Substitutions in a minibinder against a barstar family protein

Target, a barstar family protein from an unclassified Sphingobacterium: MKKEIIIDGFAIHNKKSLFEEINRAFMSEEDWEIGESLDAINDILYGGVGTIKGNEPIRLVWKNFEANSELFGLEFTANYYKEKLMHPEVFDTENIQTLLDQLANGKGQTYMDIISEIIAEHPNIELVKA

Starting minibinder, 80 residues: MLEEDDKLIFKLIAKNKDVYREFFLIETEDGKLKLKGYIYKNGKKFPLIIRHEFSKNIELELLKEVIKEYLKKSYPIEFE

Predicted structure:
């Protein structure tokens, strides 16, 4: 039987609670937590930190996935990019502006689409949208 | 992860507990500043993926400190 990891999407209401649930689900064996960063999710999924070890087969059950996808949809994602555009001393904003323009035209990836793509890049992980 | 045409600008080394990270700020062929790297734990090496391109509008020494502060938001790390 595959190792099963459950993300309880009914506990997720915003970006903070999303990463609290990710930390609970993946980082409970560690005495530290990842920050609210998509980049840090990838570290977990490669098996570098947290409960996933290397390329072991994983069944990742994401409860309430559709509602979470709506929560982290177009409006959330646009606001996410707008906040980064406020920091041109940190980011090259040309690419971020392009992504924001794509969202305004009904194109591009939402925040949840990006998370799904990150998960899909790990063939050992089966995402179950519940 | 590092590509043949990548121009290394600087390297950062960071640690959190038994996790060791290397970060390489590189300039790609098309002039973009990207951060690439590796995470090391228990004798194993994994790629770091950073999805942002960094500003070319500030001095390099200031950019180094800005990048350190950005990375601390993702990880509870200390730089060497």
């Amino acid at each position: 039987m595959k190792k099963e990891i459950i993300i309880d999407g009914f506990a997720i209401h915003n970006k903070k609670s999303l990463f609290e649930e990710i930390n609970r689900a993946f980082m409970s064996e560690e005495d530290w937590e990842i920050g609210e960063s998509l980049d840090a999710i990838n570290d977990i999924l490669y098996g570098g930190v947290g409960t996933i070890k290397g390329n072991e087969p994983i069944r990742l059950v994401w409860k309430n996935f559709e509602a979470n996808s709506e929560l982290f949809g177009l409006e959330f994602t646009a606001n996410y990019y707008k906040e980064k555009l406020m920091h041109p001393e940190v980011f090259d904003t040309e690419n971020i502006q392009t992504l924001l323009d794509q969202l305004a035209n009904g194109k591009g990836q939402t925040y949840m689409d990006i998370i799904s793509e990150i998960i899909a890049e790990h063939p050992n992980i089966e995402l179950v949208k519940a | 992860m590092l590509e043949e045409d990548d121009k290394l600008i600087f390297k950062l080394i960071a640690k959190n507990k038994d996790v060791y990270r290397e970060f390489f700020l590189i300039e790609t062929e098309d002039g973009k500043l990207k951060l690439k790297g590796y995470i090391y734990k228990n004798g194993k090496k994994f790629p770091l993926i950073i999805r942002h391109e960094f500003s070319k509008n500030i001095e390099l020494e200031l950019l180094k400190e800005v990048i350190k502060e950005y990375l601390k938001k993702s990880y509870p790390i200390e730089f060497e």

The target's site includes an acidic loop around Trp32, a helix bearing Asp39, Asp43 and Tyr46, and the glycine-rich loop after it. It extends to the target's Pro88–Asp92 loop and a helix carrying Ile118 and Glu121. The binder meets it mainly with its fourth strand, the following loop, its helix and the loop beyond.

Every structure and binding outcome described here is computed, not measured. Each variant is made from the baseline, the best design so far, and its substitutions are carried forward only if it becomes the new baseline.

1. Lys41→Asn with His52→Leu is predicted to weaken the interaction with the target greatly. On the binder's third strand, position 41 trades a salt bridge with target Glu30 for packing and a hydrogen bond at the backbone of target Gly48. Loop residue Leu52 still lies against target Lys84 and Phe91 but cannot make histidine's hydrogen bond to the lysine. Either polar loss could be responsible.

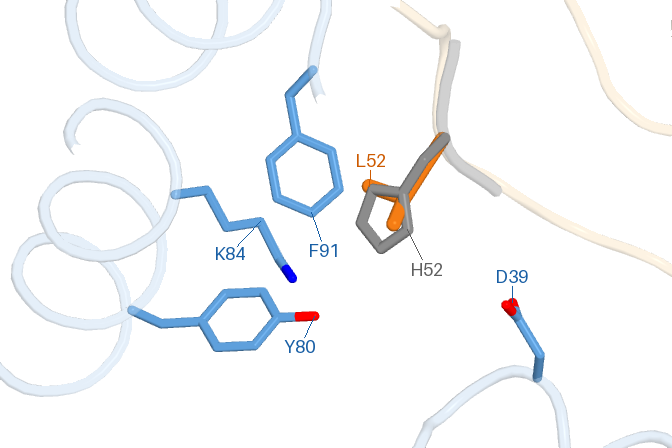
His52→Leu near target Asp39, Lys84 and Phe91, with the old side chain in gray, the new one in orange and target residues in blue. Throughout, dashed lines are the polar contacts of just the one model drawn; the description keeps to bonds found in a majority of the models.

2. The Ile49→Leu, Ile50→Val variant's predicted engagement with the target fades. In the binder's fourth strand, Leu49 keeps contact with target Asn42 but loses Tyr46, while the shorter Val50 still rests on target Asp39. Both substitutions preserve hydrophobic character, which suggests a problem of shape.

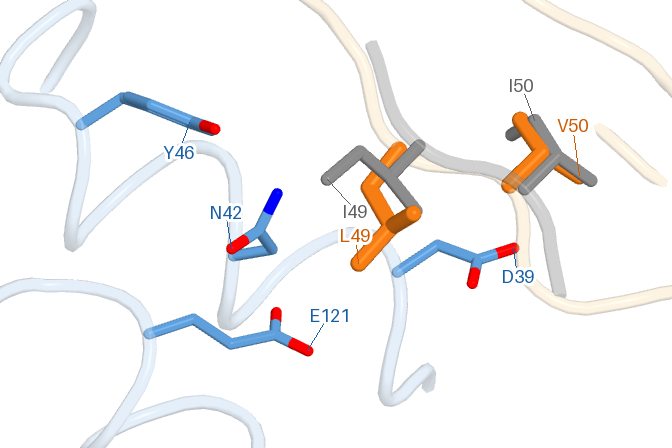
Ile49→Leu and Ile50→Val with target Asp39, Asn42, Tyr46 and Glu121.

3. Combining Ile50→Glu, Glu53→Asp and Pro76→Asn is strongly unfavorable for predicted binding. Binder position 50 loses its packing on target Asp39, plausibly because the two carboxylates repel. Binder Asp53 keeps the backbone hydrogen bond with target Asp92 and adds a bond to Asn95, and binder Asn76 still meets target Trp32. The fourth strand, however, also gives up contacts along target Tyr46–Gly48.

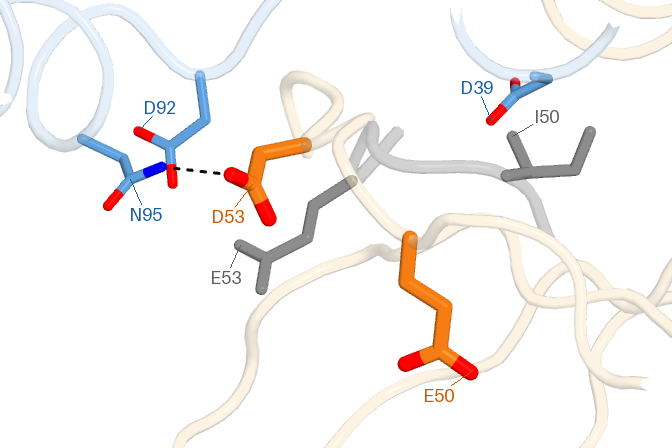
Glu53→Asp and Ile50→Glu with target Asp39, Asp92 and Asn95.

4. What Glu53→Met and Phe54→Glu do to modelled binding is weaken it sharply. In the baseline, these loop positions provide a backbone hydrogen bond with target Asp92 and packing on target Val90. The variant cannot be placed reliably, so its contacts are unknown, though a charge would be a poor partner for valine.

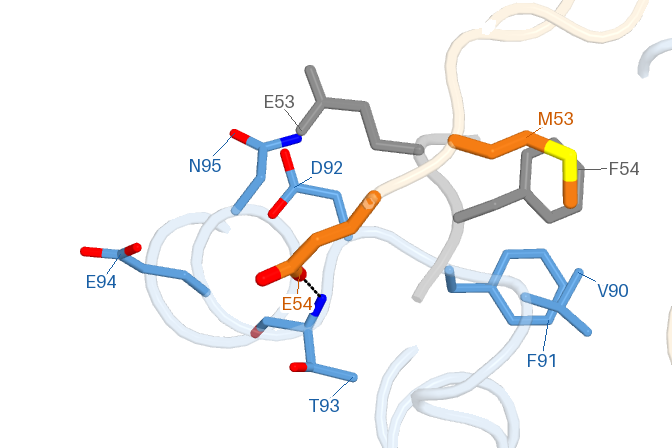
Phe54→Glu and Glu53→Met beside target residues Val90 through Asn95.

5. All told, the Lys41→Arg, His52→Thr, Ser55→Asn variant is predicted to bind more strongly, and it becomes the baseline. Binder Arg41 preserves the salt bridge with target Glu30, and binder Asn55 preserves the hydrogen bonds to the backbone of target Pro88 and Val90. Binder Thr52 stays against target Phe91 while switching its hydrogen bond from target Lys84 to Asp39. A hydroxyl suits that carboxylate, but the gain cannot be assigned to one substitution.

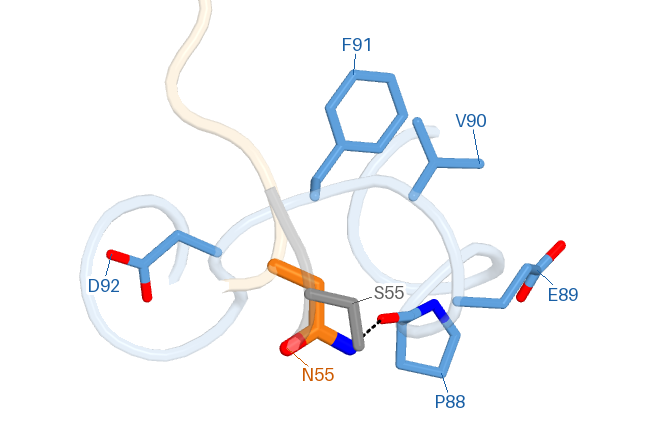
Ser55→Asn beside the target loop from Pro88 to Asp92.

6. The thing to know about Arg41→Gln, Tyr75→Phe and Pro76→Lys is that together they weaken the predicted interaction. Neutral Gln41 bonds to the backbone of target Gly48 instead of pairing with Glu30. After the binder's helix, Phe75 packs on target Asp39, Ala40 and Asp43 but lacks the hydroxyl that bonded to Asp43. Binder Lys76 touches target Ile34 as well as Trp32. The added packing apparently does not offset the losses.

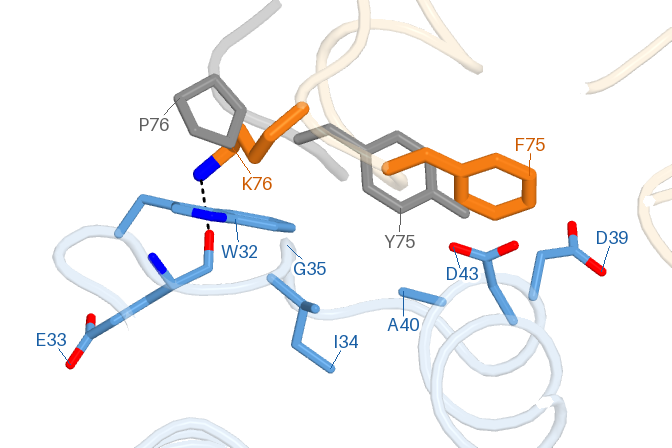
Tyr75→Phe and Pro76→Lys with target Trp32, Ile34, Asp39, Ala40 and Asp43.

7. With Leu48→Phe and Pro76→Ala, modelled engagement fades markedly. Strand position 48 only grazes the target with either side chain, while binder Ala76 loses proline's contact with target Trp32. The binder's helix also loses hydrogen bonds to target Gly35 and Asp39, so the rigid proline may help position this region.

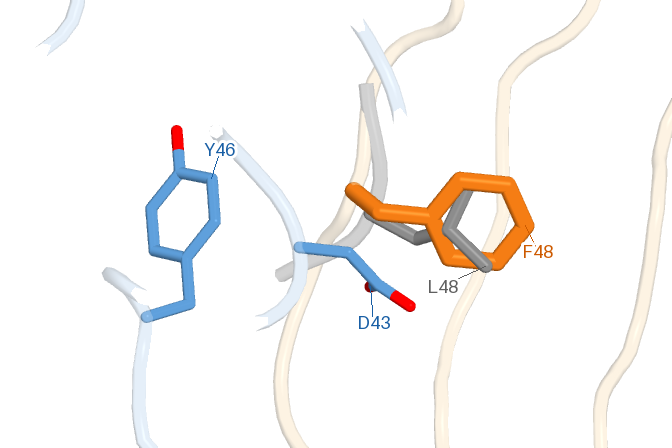
Leu48→Phe with target Asp43 and Tyr46.

8. Asn55→Lys with Tyr75→Arg is computed to be highly unfavorable for binding. Binder Lys55 keeps the backbone pairing with target Val90 and touches Glu89, but drops the bond to Pro88. Binder Arg75 forms a salt bridge with target Asp43 in place of tyrosine's packing on Ala40 and Asp43. Complementary charge may be a poor replacement for an aromatic ring here.

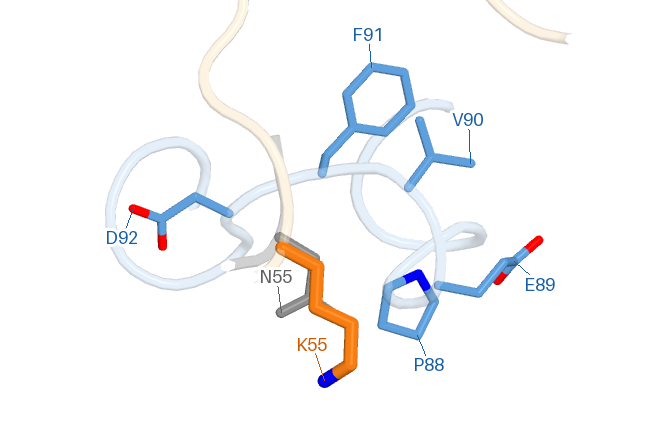
Asn55→Lys with target Pro88, Glu89 and Val90.

9. What Glu53→Arg and Phe54→His do to predicted binding is weaken it substantially. Binder Arg53 removes a negative charge near target Asp92 and keeps the backbone bond, but forms no salt bridge. Binder His54 hydrogen-bonds to the backbone of target Val90 instead of packing on that residue. The lost hydrophobic contact is a plausible cause.

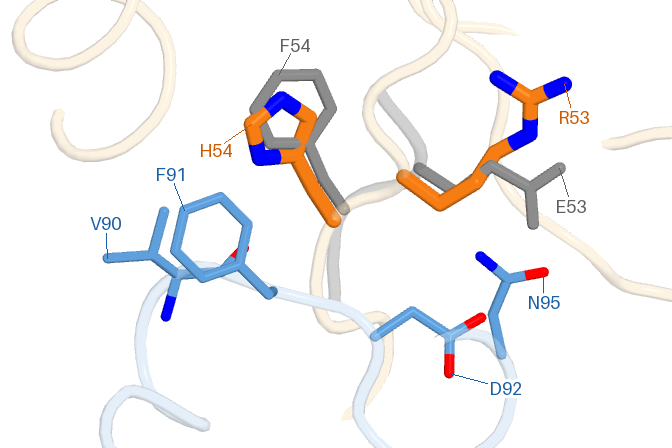
Glu53→Arg and Phe54→His with target Val90, Phe91, Asp92 and Asn95.

10. Overall, the Phe54→Met, Val66→Met variant is expected to bind much more weakly. In the baseline, loop residue Phe54 and helix residue Val66 both press on target Val90. Flexible methionines may hold it less well, but the variant has no dependable modelled arrangement in which to check this.

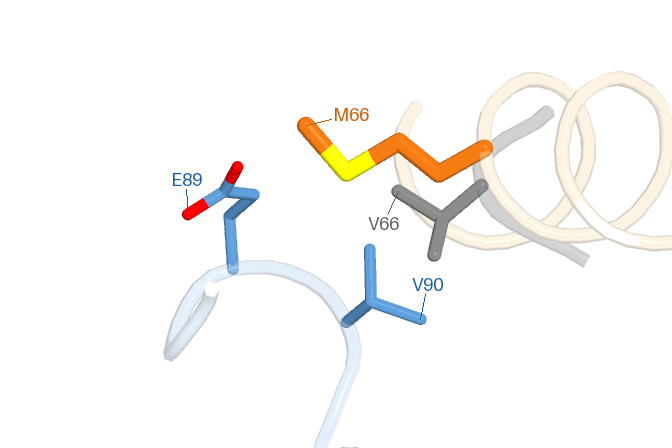
Val66→Met with target Glu89 and Val90.

11. Phe46→Leu with Arg51→Ile leaves the predicted interaction about the same, and the baseline stays. Binder Leu46 retains contact with target Gly47 but not Gly48. Binder Ile51 gives up salt bridges with target Glu117 and Glu121, yet keeps the backbone bond to Asp39 and the packing on Ile118. Those salt bridges may be dispensable, or new backbone bonds from binder positions 49 and 52 may compensate.

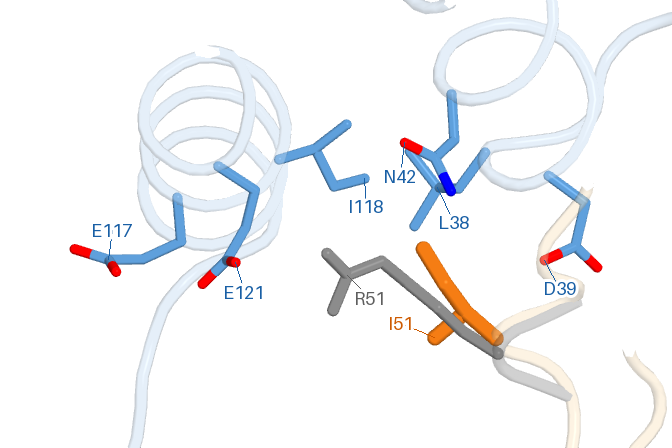
Arg51→Ile with target Asp39, Asn42, Glu117, Ile118 and Glu121.

12. The Ile49→Asn, Val66→His variant's predicted engagement intensifies, making it the baseline. Binder Ile49 only brushes target Asn42 and Tyr46, whereas Asn49 makes a backbone hydrogen bond to the former and packs on the latter. Binder His66 reaches target Glu89 in addition to Val90, and binder Thr52 gains a backbone bond to target Asp39. A closer fit at either substituted position could explain the result.

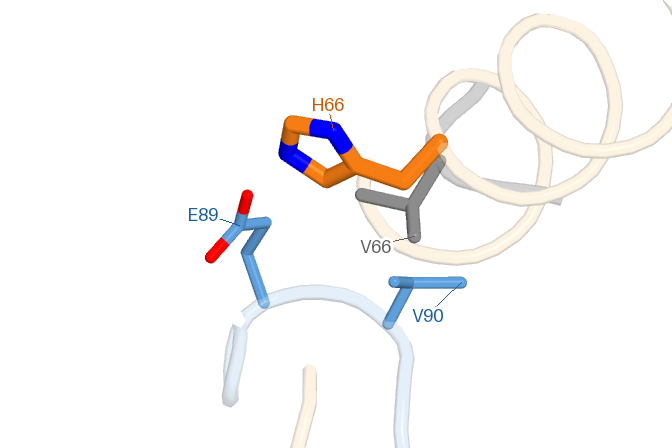
Val66→His with target Glu89 and Val90.

13. Ser74→Met with Tyr75→Phe is favorable for modelled binding, and both join the baseline. At the end of the binder's helix, Met74 keeps the backbone bond with target Gly35 and trades a hydrogen bond to Ser37 for packing across Ser37, Asp39 and Ala40. Binder Phe75 adds target Trp32 and Ile34 to its contacts. Unlike in variant 6, Arg41 and Pro76 remain, and tyrosine's bond to target Asp43 is already absent, so removing the hydroxyl may cost little.

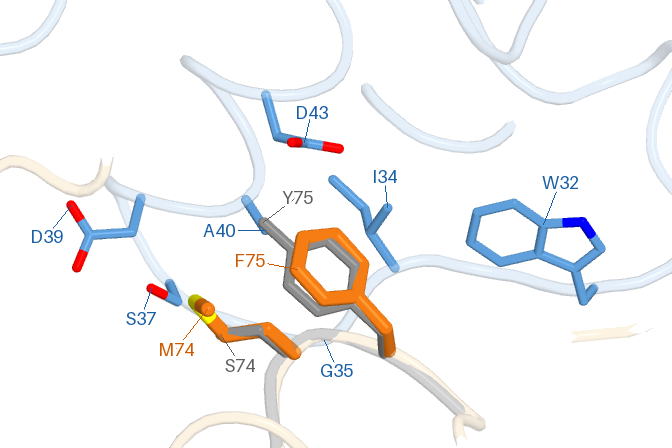
Ser74→Met and Tyr75→Phe with target Trp32, Ile34, Ser37, Asp39 and Ala40.

14. What Phe46→Trp and Met74→Asp do to computed binding is weaken it severely. Binder Trp46 gains target Tyr46 and loses Gly54, binder Asp74 makes no lasting contact, and the binder shifts on the target. A carboxylate where methionine lay against target Asp39 may be repelled, although the bulkier tryptophan could also drive the shift.

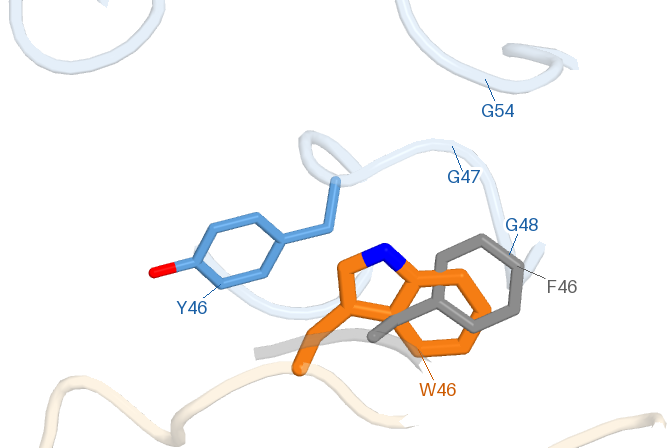
Phe46→Trp with target Tyr46, Gly47, Gly48 and Gly54.

15. All told, the Pro47→Val, His66→Phe, Lys73→Arg variant is predicted to bind far more weakly. Binder Val47 loses most of proline's contact with target Tyr46, and neighboring strand contacts rearrange around that ring. Binder Phe66 keeps histidine's partners, and helix position 73 remains peripheral. The disturbed strand may matter, but the contacts do not clearly explain so large a drop.

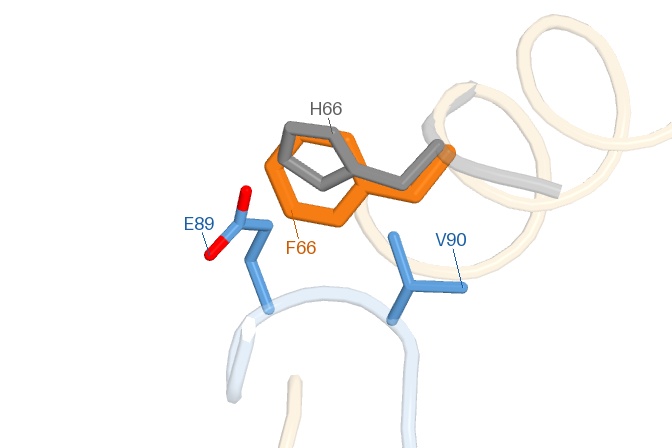
His66→Phe with target Glu89 and Val90.

16. The thing to know about Phe46→Ser with Asn55→Ser is that it weakens the modelled interaction. Binder Ser55 keeps the hydrogen bonds to target Pro88 and Val90. Binder Ser46, however, hardly reaches the surface that phenylalanine covers at target Gly47, Gly48 and Gly54. Glycines leave backbone exposed for a larger side chain to lie on, so this loss seems the likelier cause.

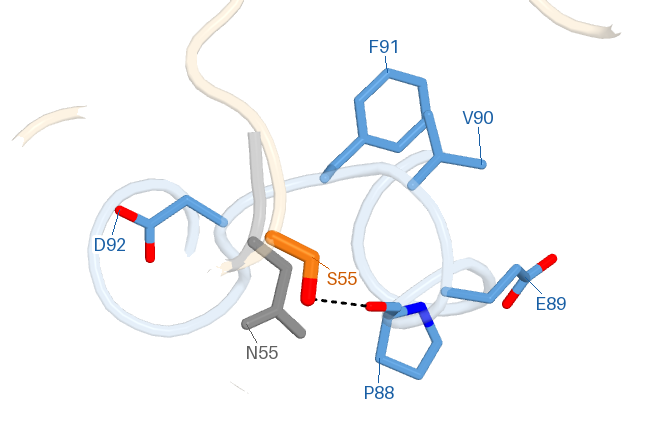
Asn55→Ser with target Pro88, Glu89 and Val90.

17. With Asn55→Met and Phe75→Lys, predicted engagement fades steeply. No trustworthy placement of the binder emerges, so only the old contacts offer clues. Methionine lacks the polar side chain of the residue that bonds to target Pro88, and lysine puts a charge where a ring meets target Trp32, Ile34, Ala40 and Asp43.

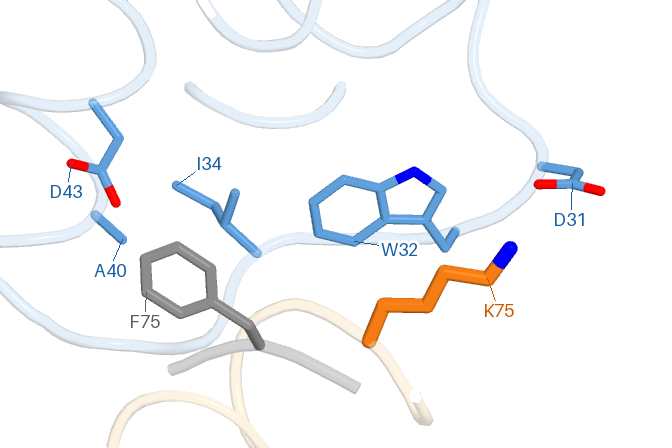
Phe75→Lys with target Trp32, Ile34, Ala40 and Asp43.

18. Arg41→Ala with Phe46→Met is unfavorable for predicted binding. Binder Ala41 touches target Gly48 but cannot pair with Glu30, and binder Met46 covers target Gly47 and Gly48 without reaching Gly54. Some packing on target Asp31 and Trp32 also disappears, suggesting that the salt bridge may help secure this edge of the site.

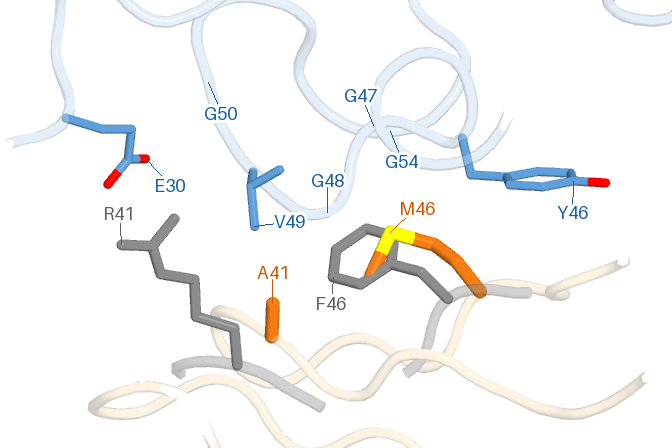
Phe46→Met and Arg41→Ala with target Glu30, Gly47, Gly48 and Gly54.

The best design is variant 13, which is predicted to bind far better than the start and has a confidently modelled interface. It carries Lys41→Arg, Ile49→Asn, His52→Thr, Ser55→Asn, Val66→His, Ser74→Met and Tyr75→Phe.

Final sequence: MLEEDDKLIFKLIAKNKDVYREFFLIETEDGKLKLKGYIYRNGKKFPLNIRTEFNKNIELELLKEHIKEYLKKMFPIEFE

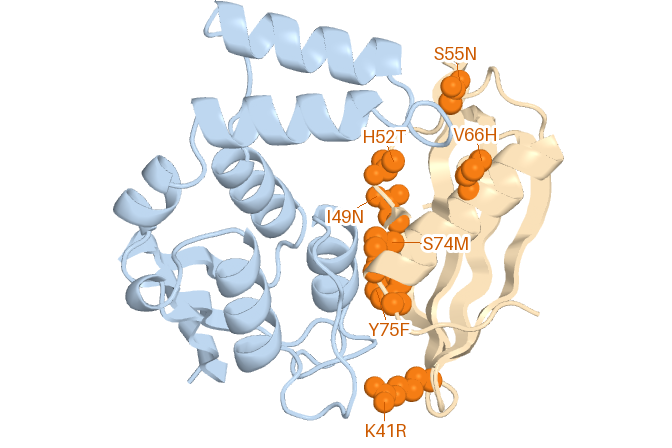
The whole final complex, with the target in pale blue, the binder in pale orange and side chains that differ from the start as orange spheres.

Because the substitutions come in groups, preferences at single positions are inferences. The predictions favor close packing around a framework of backbone hydrogen bonds, made by binder positions 49, 51–53, 55 and 74. The favored packing residues are Phe54 and His66 against target Val90, Ile50 and Met74 against target Asp39, and Phe75 and Pro76 against target Trp32. Binder Pro47 and Asn49 suit target Tyr46, and the target's glycine-rich loop takes phenylalanine, or perhaps leucine, at binder position 46.

For polar contacts, the predictions favor a positive side chain at binder position 41 to pair with target Glu30, and small hydrogen-bond donors at 52 and 55 for target Asp39 and Pro88. They disfavor acids at binder positions 50 and 74, long side chains at 55, and replacing Phe54 or Pro76. Although the site is acidic, they also disfavor exchanging the ring at binder position 75 for a positive charge.